A two-helix minibinder against a BppU N-terminal domain-containing protein

The starting design is a 63-residue minibinder whose two helices lie mainly against a helical stretch of the target, a BppU N-terminal domain-containing protein. All structures and binding outcomes here are computer predictions, not measurements.

Target sequence: MAMSLKESLESLKNQTSAYTPAVMMLEPDTEPEITVDMDNRTITVPSELQTIGVATENNAETVYIHVPSITFDGIDLTDKTAYIYFVNAGKEVNIYKVTDVTVEDNSIKLGWTITNDVTRYAGTVSFSIAFELDNSYKLTTTPATLTVLKGLDIDQTISKQDTAIVSALYDKVNALNTKVDNAVNSMDNSVATINSLQSAIQSLQSELNYMKEHVVYVIDDIEN

Starting design: SDDDDPSPRGRHRRFIRAILRILLRILKKIVRKIRRNGHSEGLQQVKTMLQFVIAQLRAILAQ

A model of the two together, with the target as the first chain:
């Protein structure tokens, strides 16, 4: 039997006695989207969608962008070809022709499959969107940014003692990622699958609490 | 900056930022699954629980 949202949050709060949840706010239930403001020609990337992969990945992620189908001036974009012009973190410039296009009532949904051209280097990727019709029409946005993550090298960054604590937290994060990948790759929304995801997050919370109680530098900061 | 701090505090903060980046990627995967599957109350609960953990990590970094 899957836990309710109230039960799940209550369980997490019972595990978090070392700090106050009043500093934190839960996100609204709205689904975040990358959108385009056609009046200003700007792209808005919600923070939840900022990260597009880990360096060297290829075809692992698809970025969806929602664009109004008609400009402020009344120009219909549905008969135009969409291109994404981008500069990766290594300063390499490229162009992606969007072929994954879904026309909705008042909008166009563009699918950008993230290739290695985008992820070759960790860091910031700049991009803009253009709508073109042959040599007769071109509209483009101002640029926006996305982030490609660098891989984590725990052994080189952290002391042996800190490595044991950090490794336990990292293991919980990896376990959650695996469970999420399995759930994403299936249509399984069963009670067992939901319970497994909830349990993985609770285990992660428990490990975070342990880290906070046993890390010396946090204690030193609290004394003043 | 934290990237240059060799103390245990600096090392732990760099680790926390790395974990936060990974959790934000996991959140993105959950958001995508919710978008594809539509009305999944269970996945919404999972999303909210993960956001709570992420907020705690951000609060630690704000110290």
């Amino acid at each position: 039997m899957a836990m309710s949202l109230k039960e799940s949050l209550e369980s997490l709060k019972n595990q978090t006695s070392a700090y106050t949840p009043a500093v934190m706010m839960l996100e609204p239930d709205t689904e975040p989207e990358i959108t385009v403001d056609m009046d200003n020609r700007t792209i808005t990337v919600p923070s939840e969608l900022q990260t597009i992969g880990v360096a060297t990945e290829n075809n692992a992620e698809t970025v969806y962008i929602h664009v109004p189908s008609i400009t402020f001036d009344g120009i219909d974009l549905t008969d135009k070809t969409a291109y994404i012009y981008f500069v990766n973190a290594g300063k390499e410039v490229n162009i992606y022709k969007v072929t994954d296009v879904t026309v909705e009532d008042n909008s166009i949904k563009l699918g950008w499959t993230i290739t290695n051209d985008v992820t070759r280097y960790a860091g910031t990727v700049s991009f803009s969107i253009a709508f073109e019709l042959d040599n007769s029409y071109k509209l483009t946005t101002t640029p926006a940014t996305l982030t490609v993550l660098k891989g984590l090298d725990i052994d080189q960054t952290i002391s042996k003692q800190d490595t044991a604590i950090v490794s336990a937290l990292y293991d919980k994060v990896n376990a959650l990622n695996t469970k999420v990948d399995n759930a994403v790759n299936s249509m399984d929304n069963s009670v067992a699958t939901i319970n497994s995801l909830q349990s993985a997050i609770q285990s992660l919370q428990s490990e975070l609490n342990y880290m906070k109680e046993h890390v010396v530098y946090v204690i030193d900061d609290i004394e003043n | 900056s934290d990237d240059d701090d060799p103390s245990p505090r600096g090392r732990h903060r760099r680790f926390i930022r790395a974990i936060l980046r990974i959790l934000l990627r996991i959140l993105k995967k959950i958001v995508r699954k919710i978008r594809r599957n539509g009305h999944s109350e269970g996945l919404q609960q999972v999303k909210t629980m993960l956001q709570f953990v992420i907020a705690q990590l951000r609060a630690i970094l704000a110290q």

Along the binder's first helix, F15, I19, I22, L23, I26 and I30 cover a largely nonpolar strip of the target that includes V166, L169, Y170, V173, L176 and V180. On its second helix, L43, V46, M49, V53 and L57 follow target I194, L197, I201, L204 and L208. Polar links include a salt bridge from binder R9 to target D221. Each step makes one or two swaps in the current lead, the best design so far, and is compared with it.

The first step pairs L50->H with A55->W, and predicted affinity falls sharply. In the second helix, L50 grazes target L176 and I201, while A55 rests on target M24. The variant cannot be placed reliably, so a polar histidine among nonpolar groups and a bulky tryptophan both remain suspects.

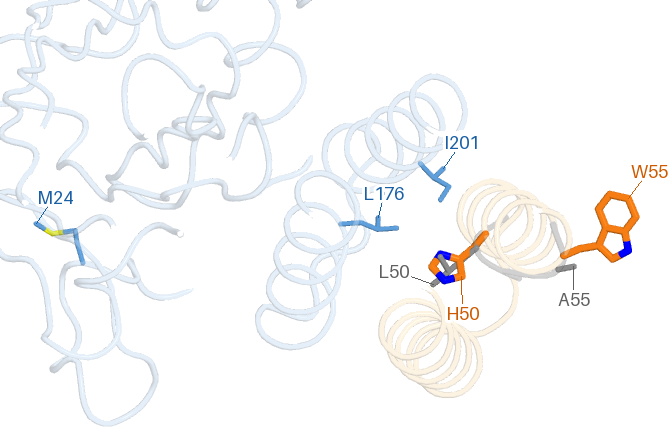
L50->H and A55->W near target M24, L176 and I201, with old side chains gray, new ones orange and target residues blue. Each close-up shows one of several predicted models, with close polar atoms joined by dashes; a bond that most other predictions lack is treated as absent in the text.

F15->V leaves predicted affinity about level. The smaller valine keeps target I158 and V166 but gives up L152 and L169. The binder shifts and its I19 picks up L169, which may compensate.

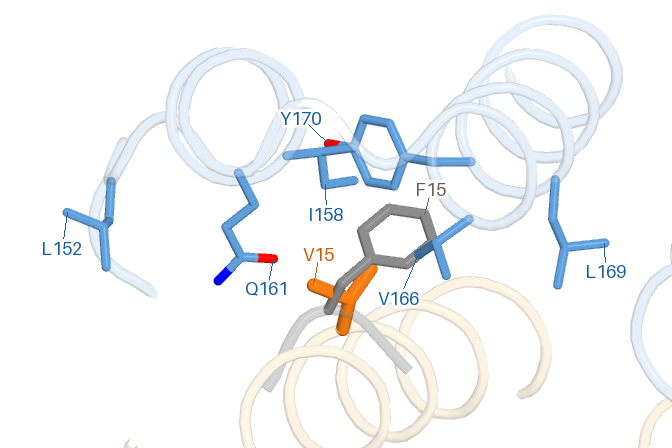
F15->V with target L152, I158, V166 and L169.

With I16->Y, the predicted effect is neutral. Tyrosine leans on target M211 just as isoleucine does, so this first-helix site seems to have room for a ring without profiting from it.

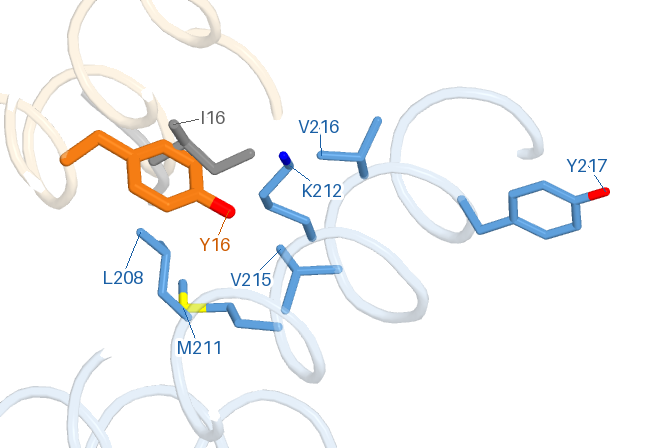
I16->Y with target M211 and its neighbours.

Q45->E makes no real difference to predicted binding. The glutamine hydrogen-bonds to target Q198, whereas the negatively charged glutamate only brushes it. That bond looks dispensable.

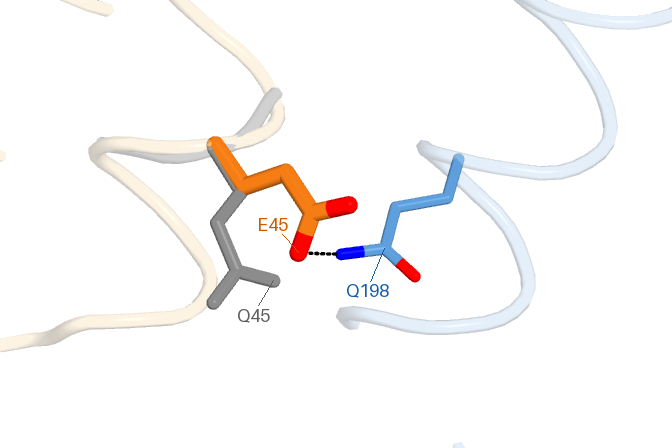
Q45->E beside target Q198, with the old binder laid onto the new pose.

Together, R36->K and I60->L give an equally good predicted binder. Lysine drops the arginine's hydrogen bond to the backbone of target V184, while leucine, similar in size to isoleucine, stays against target K212.

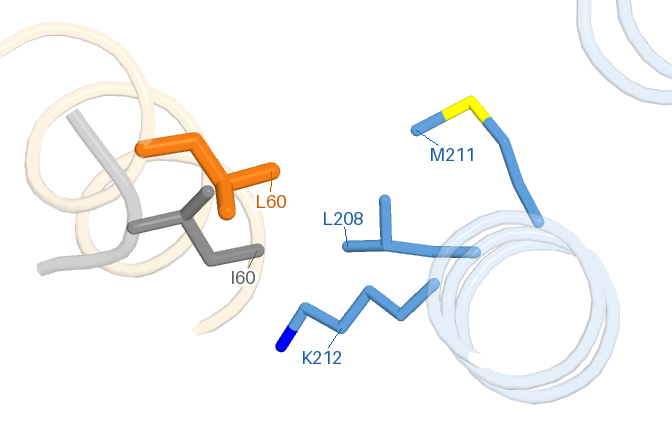
I60->L with target L208, M211 and K212.

After K28->R, predicted affinity holds steady. The lysine only skims the target around E48 and E61, and arginine, also positive, finds no lasting partner. The position appears peripheral.

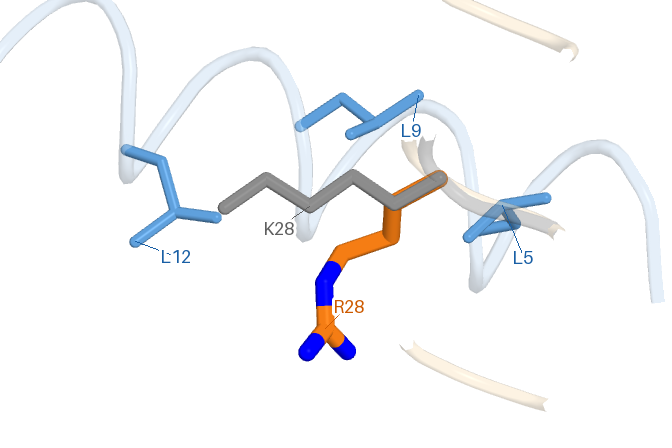
K28->R with target L5, L9 and L12, the old binder laid onto the new pose.

L23->W gives a much poorer predicted binder. Leucine sits in the middle of the first helix, touching target V173 and L204. Tryptophan keeps L204 but trades V173 for I201, and the binder shifts, losing its holds on target L149, Y217 and D221. The large, rigid ring probably fits badly in a space suited to leucine.

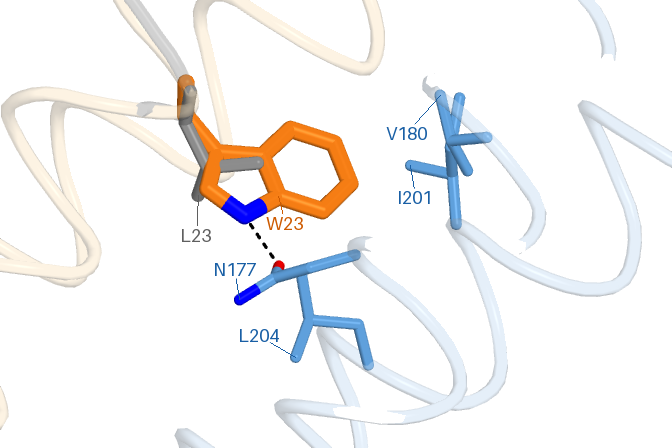
L23->W near target I201 and L204, with the old binder laid onto the new pose.

For R13->L with I26->H, the predicted effect is strongly negative, and no trustworthy pose emerges. R13 has no stable partner in the current lead, whereas I26 nestles against target L176, N177 and V180. Putting a polar ring in that mostly nonpolar patch is the likelier cause, though neither swap is tested alone.

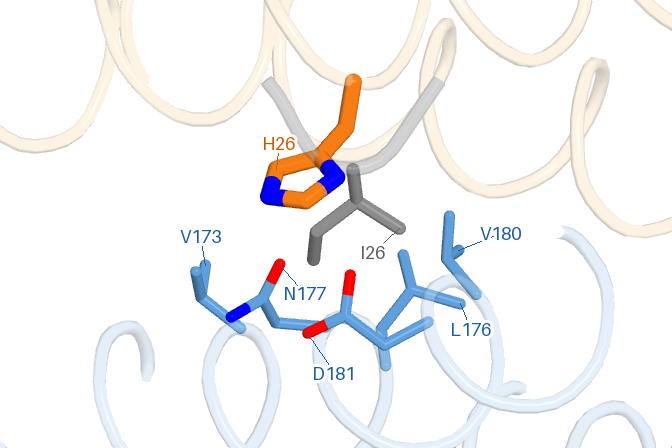
I26->H with target L176, N177 and V180.

Combining V46->A and Q51->V decreases predicted affinity. In the second helix, V46 spans target L197 and I201, but alanine reaches only L197. Position 51 loses just a faint touch on target E48. Thinner packing at 46 is a plausible explanation, although the two effects cannot be separated.

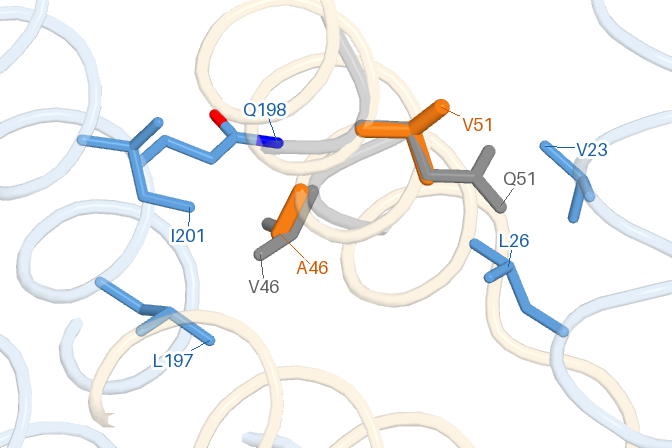
V46->A and Q51->V with target L197, Q198 and I201, the old binder laid onto the new pose.

A18->R and V31->I leave predicted binding essentially unchanged. The long arginine lies against target Y170, where alanine meets L152, and position 31 loses a glancing contact with target E31 and P32. The pair seems to exchange contacts of similar worth.

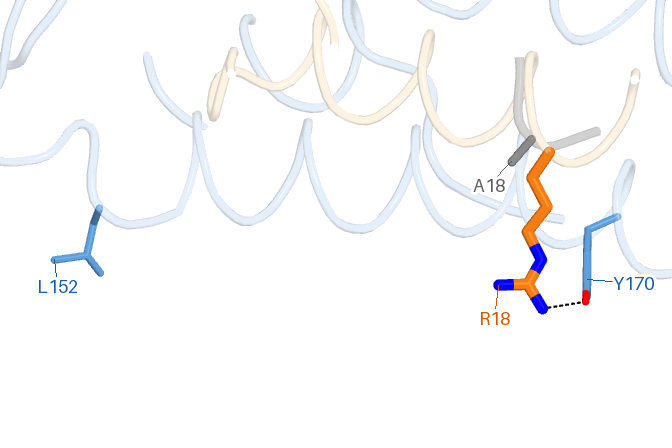
A18->R with target L152 and Y170.

When R35->Q joins Q56->M, predicted affinity falls. Position 35 moves into closer contact with target E31 but loses its positive charge. Methionine at 56 still lies on target L208, yet cannot replace the glutamine's hydrogen bond to target Q205. That bond may matter, but the paired swaps leave this open.

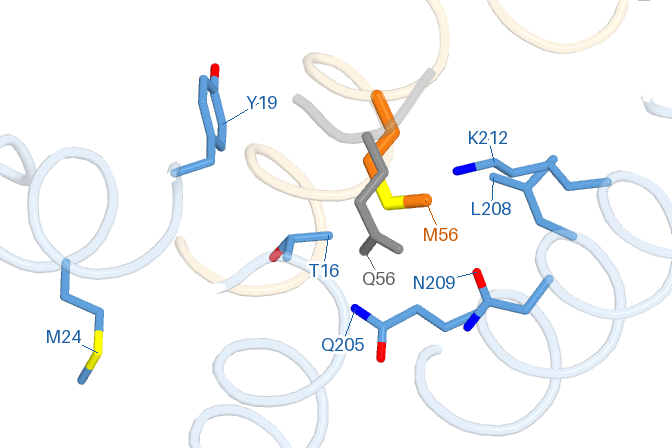
Q56->M with target Q205, L208 and K212.

The predicted effect of I34->V with A59->I is negligible. Valine withdraws from a marginal contact with target E31, while isoleucine, near the end of the second helix, newly reaches target L12 and T16. The added packing brings no net benefit.

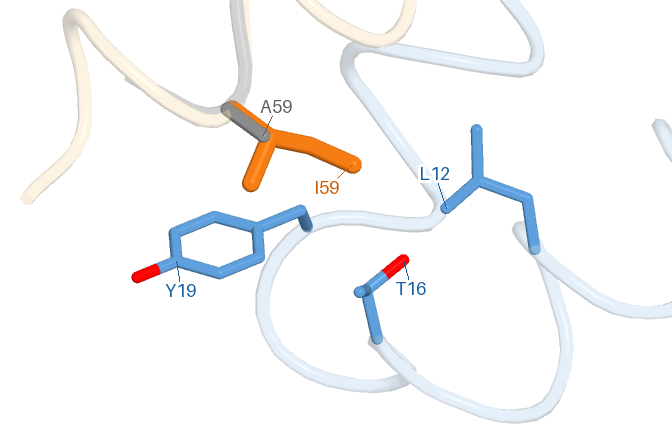
A59->I with target L12, T16 and Y19, the old binder laid onto the new pose.

Q45->N plus M49->L makes a poorer predicted binder. The shorter asparagine loses the hydrogen bond to target Q198, and leucine keeps target Q198 and I201 but misses Q202. Since Q45->E loses the same bond at no evident cost, suspicion falls on replacing the long, flexible methionine, though asparagine may contribute.

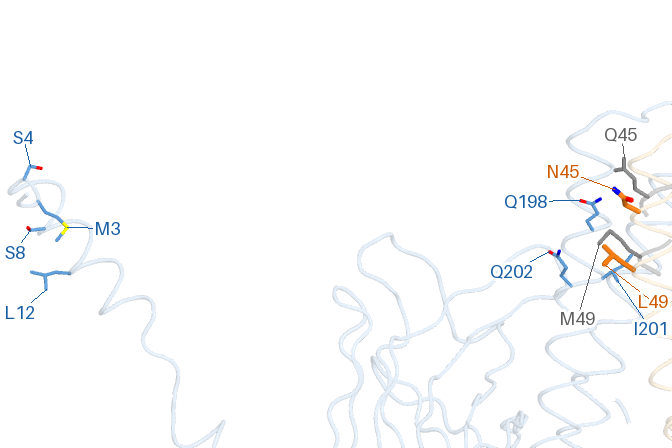
M49->L and Q45->N with target Q198, I201 and Q202.

Predicted affinity hardly moves with F52->E. The phenylalanine rests on target L12 and M24, and glutamate makes no consistent contact. That a charge can replace this ring suggests the patch contributes little.

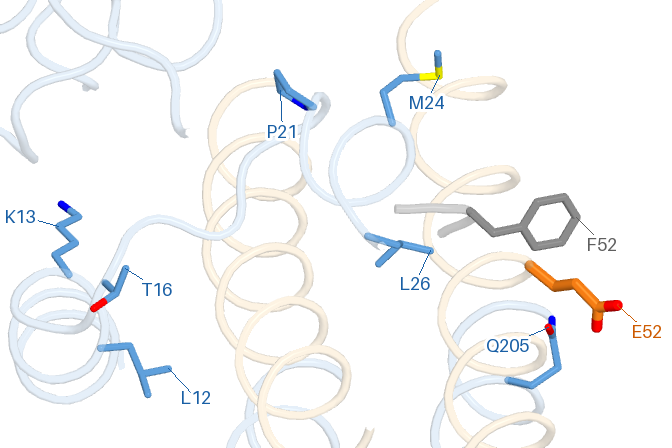
F52->E with target L12, M24 and Q205.

R35->Y with A55->S is also neutral in its predicted effect. Tyrosine lies along the target from P28 to P32 and hydrogen-bonds to the backbone of P28, while serine lets go of target M24. The new contacts do not explain the flat result. None of the swaps so far is kept, so the starting design remains the current lead.

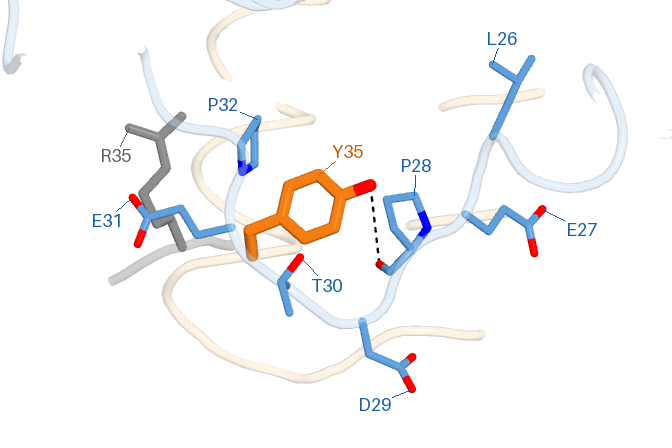
R35->Y with target residues P28 to P32.

With F15->M, predicted affinity increases. Methionine keeps target V166, leaves L152, I158 and L169, and meets S167. The binder shifts, so that its H12 hydrogen-bonds to both the side chain and backbone of target T163 and its P8 settles on target S159, while contacts with target L149, L204 and V215 lapse. Valine here is neutral, so removing the ring is evidently not enough. A long, flexible side chain may let the first helix seat better. This variant becomes the current lead.

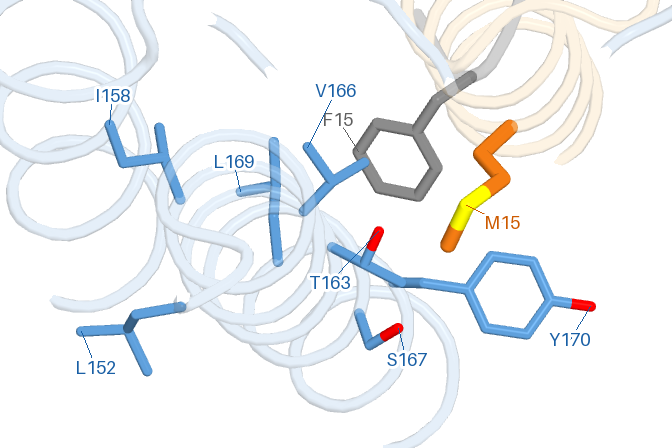
F15->M with target T163, V166, S167 and L169.

Adding I22->K and K33->F to that design yields a better predicted binder. Lysine at 22 gives up target Y170 and N177, but stays on V173 and hydrogen-bonds to N174, a fitting role for a nonpolar stem with a charged tip. Phenylalanine at 33 loses the old lysine's hydrogen bond to target N189 and spreads over A183, V184, M187 and N189, a largely nonpolar patch where the target helix gives way to a loop. Either swap or both could be responsible, and both are kept.

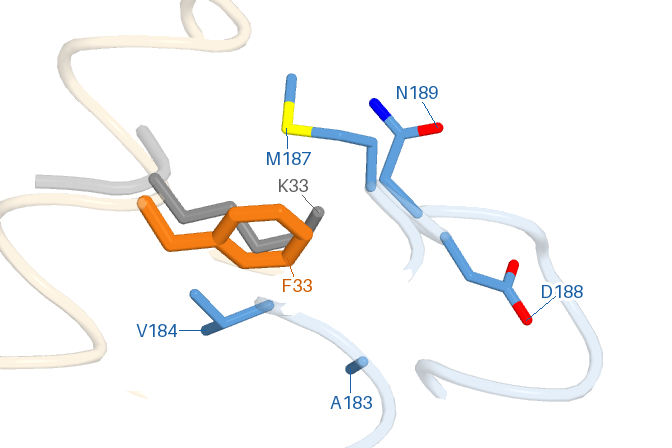
K33->F with target A183, V184, M187 and N189.

The best design overall carries F15->M, I22->K and K33->F. Its predicted affinity is far higher than that of the starting design, and its interface is modelled with confidence.

Final design: SDDDDPSPRGRHRRMIRAILRKLLRILKKIVRFIRRNGHSEGLQQVKTMLQFVIAQLRAILAQ

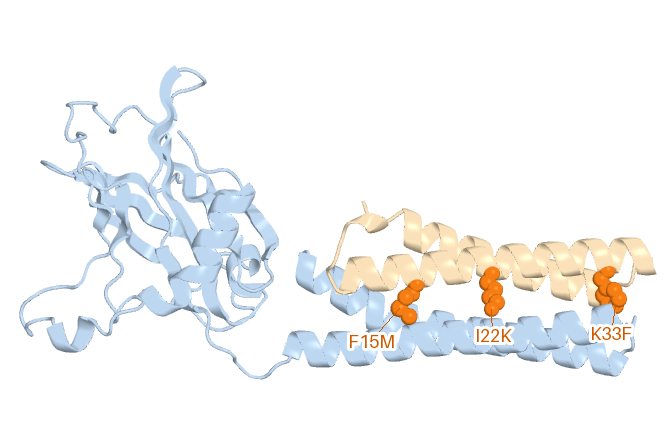
The whole final complex, with the target pale blue, the binder pale orange and side chains that differ from the start as orange spheres.

Against this target, the predictions favor continuous nonpolar packing along its helices. Binder I19, L23, I26 and I30 cover the strip from target L169 to V180, and L43, V46 and M49 cover target I194 to Q202. Medium-sized aliphatic side chains suit these positions, with methionine's reach possibly useful at 49. Flexible methionine at binder position 15, beside target V166 and S167, is the only gain traced to a single swap. Lysine at 22 and phenylalanine at 33 are favored as a pair.

Around this core, the favored design places polar groups opposite polar partners: binder H12 at target T163, K22 at N174, K29 at N177 and D181, and Q56 at Q205 and K212. Binder positions 16, 28, 45 and 52 each tolerate a single swap, and extra contacts with the target's N-terminal region bring no predicted gain.

The clearest thing to avoid is a bulky ring at binder position 23. On the weaker evidence of paired swaps, the predictions also argue against histidine at 26 or 50, tryptophan at 55, shorter side chains at 46 or 49, and losing the hydrogen-bonding group at 56.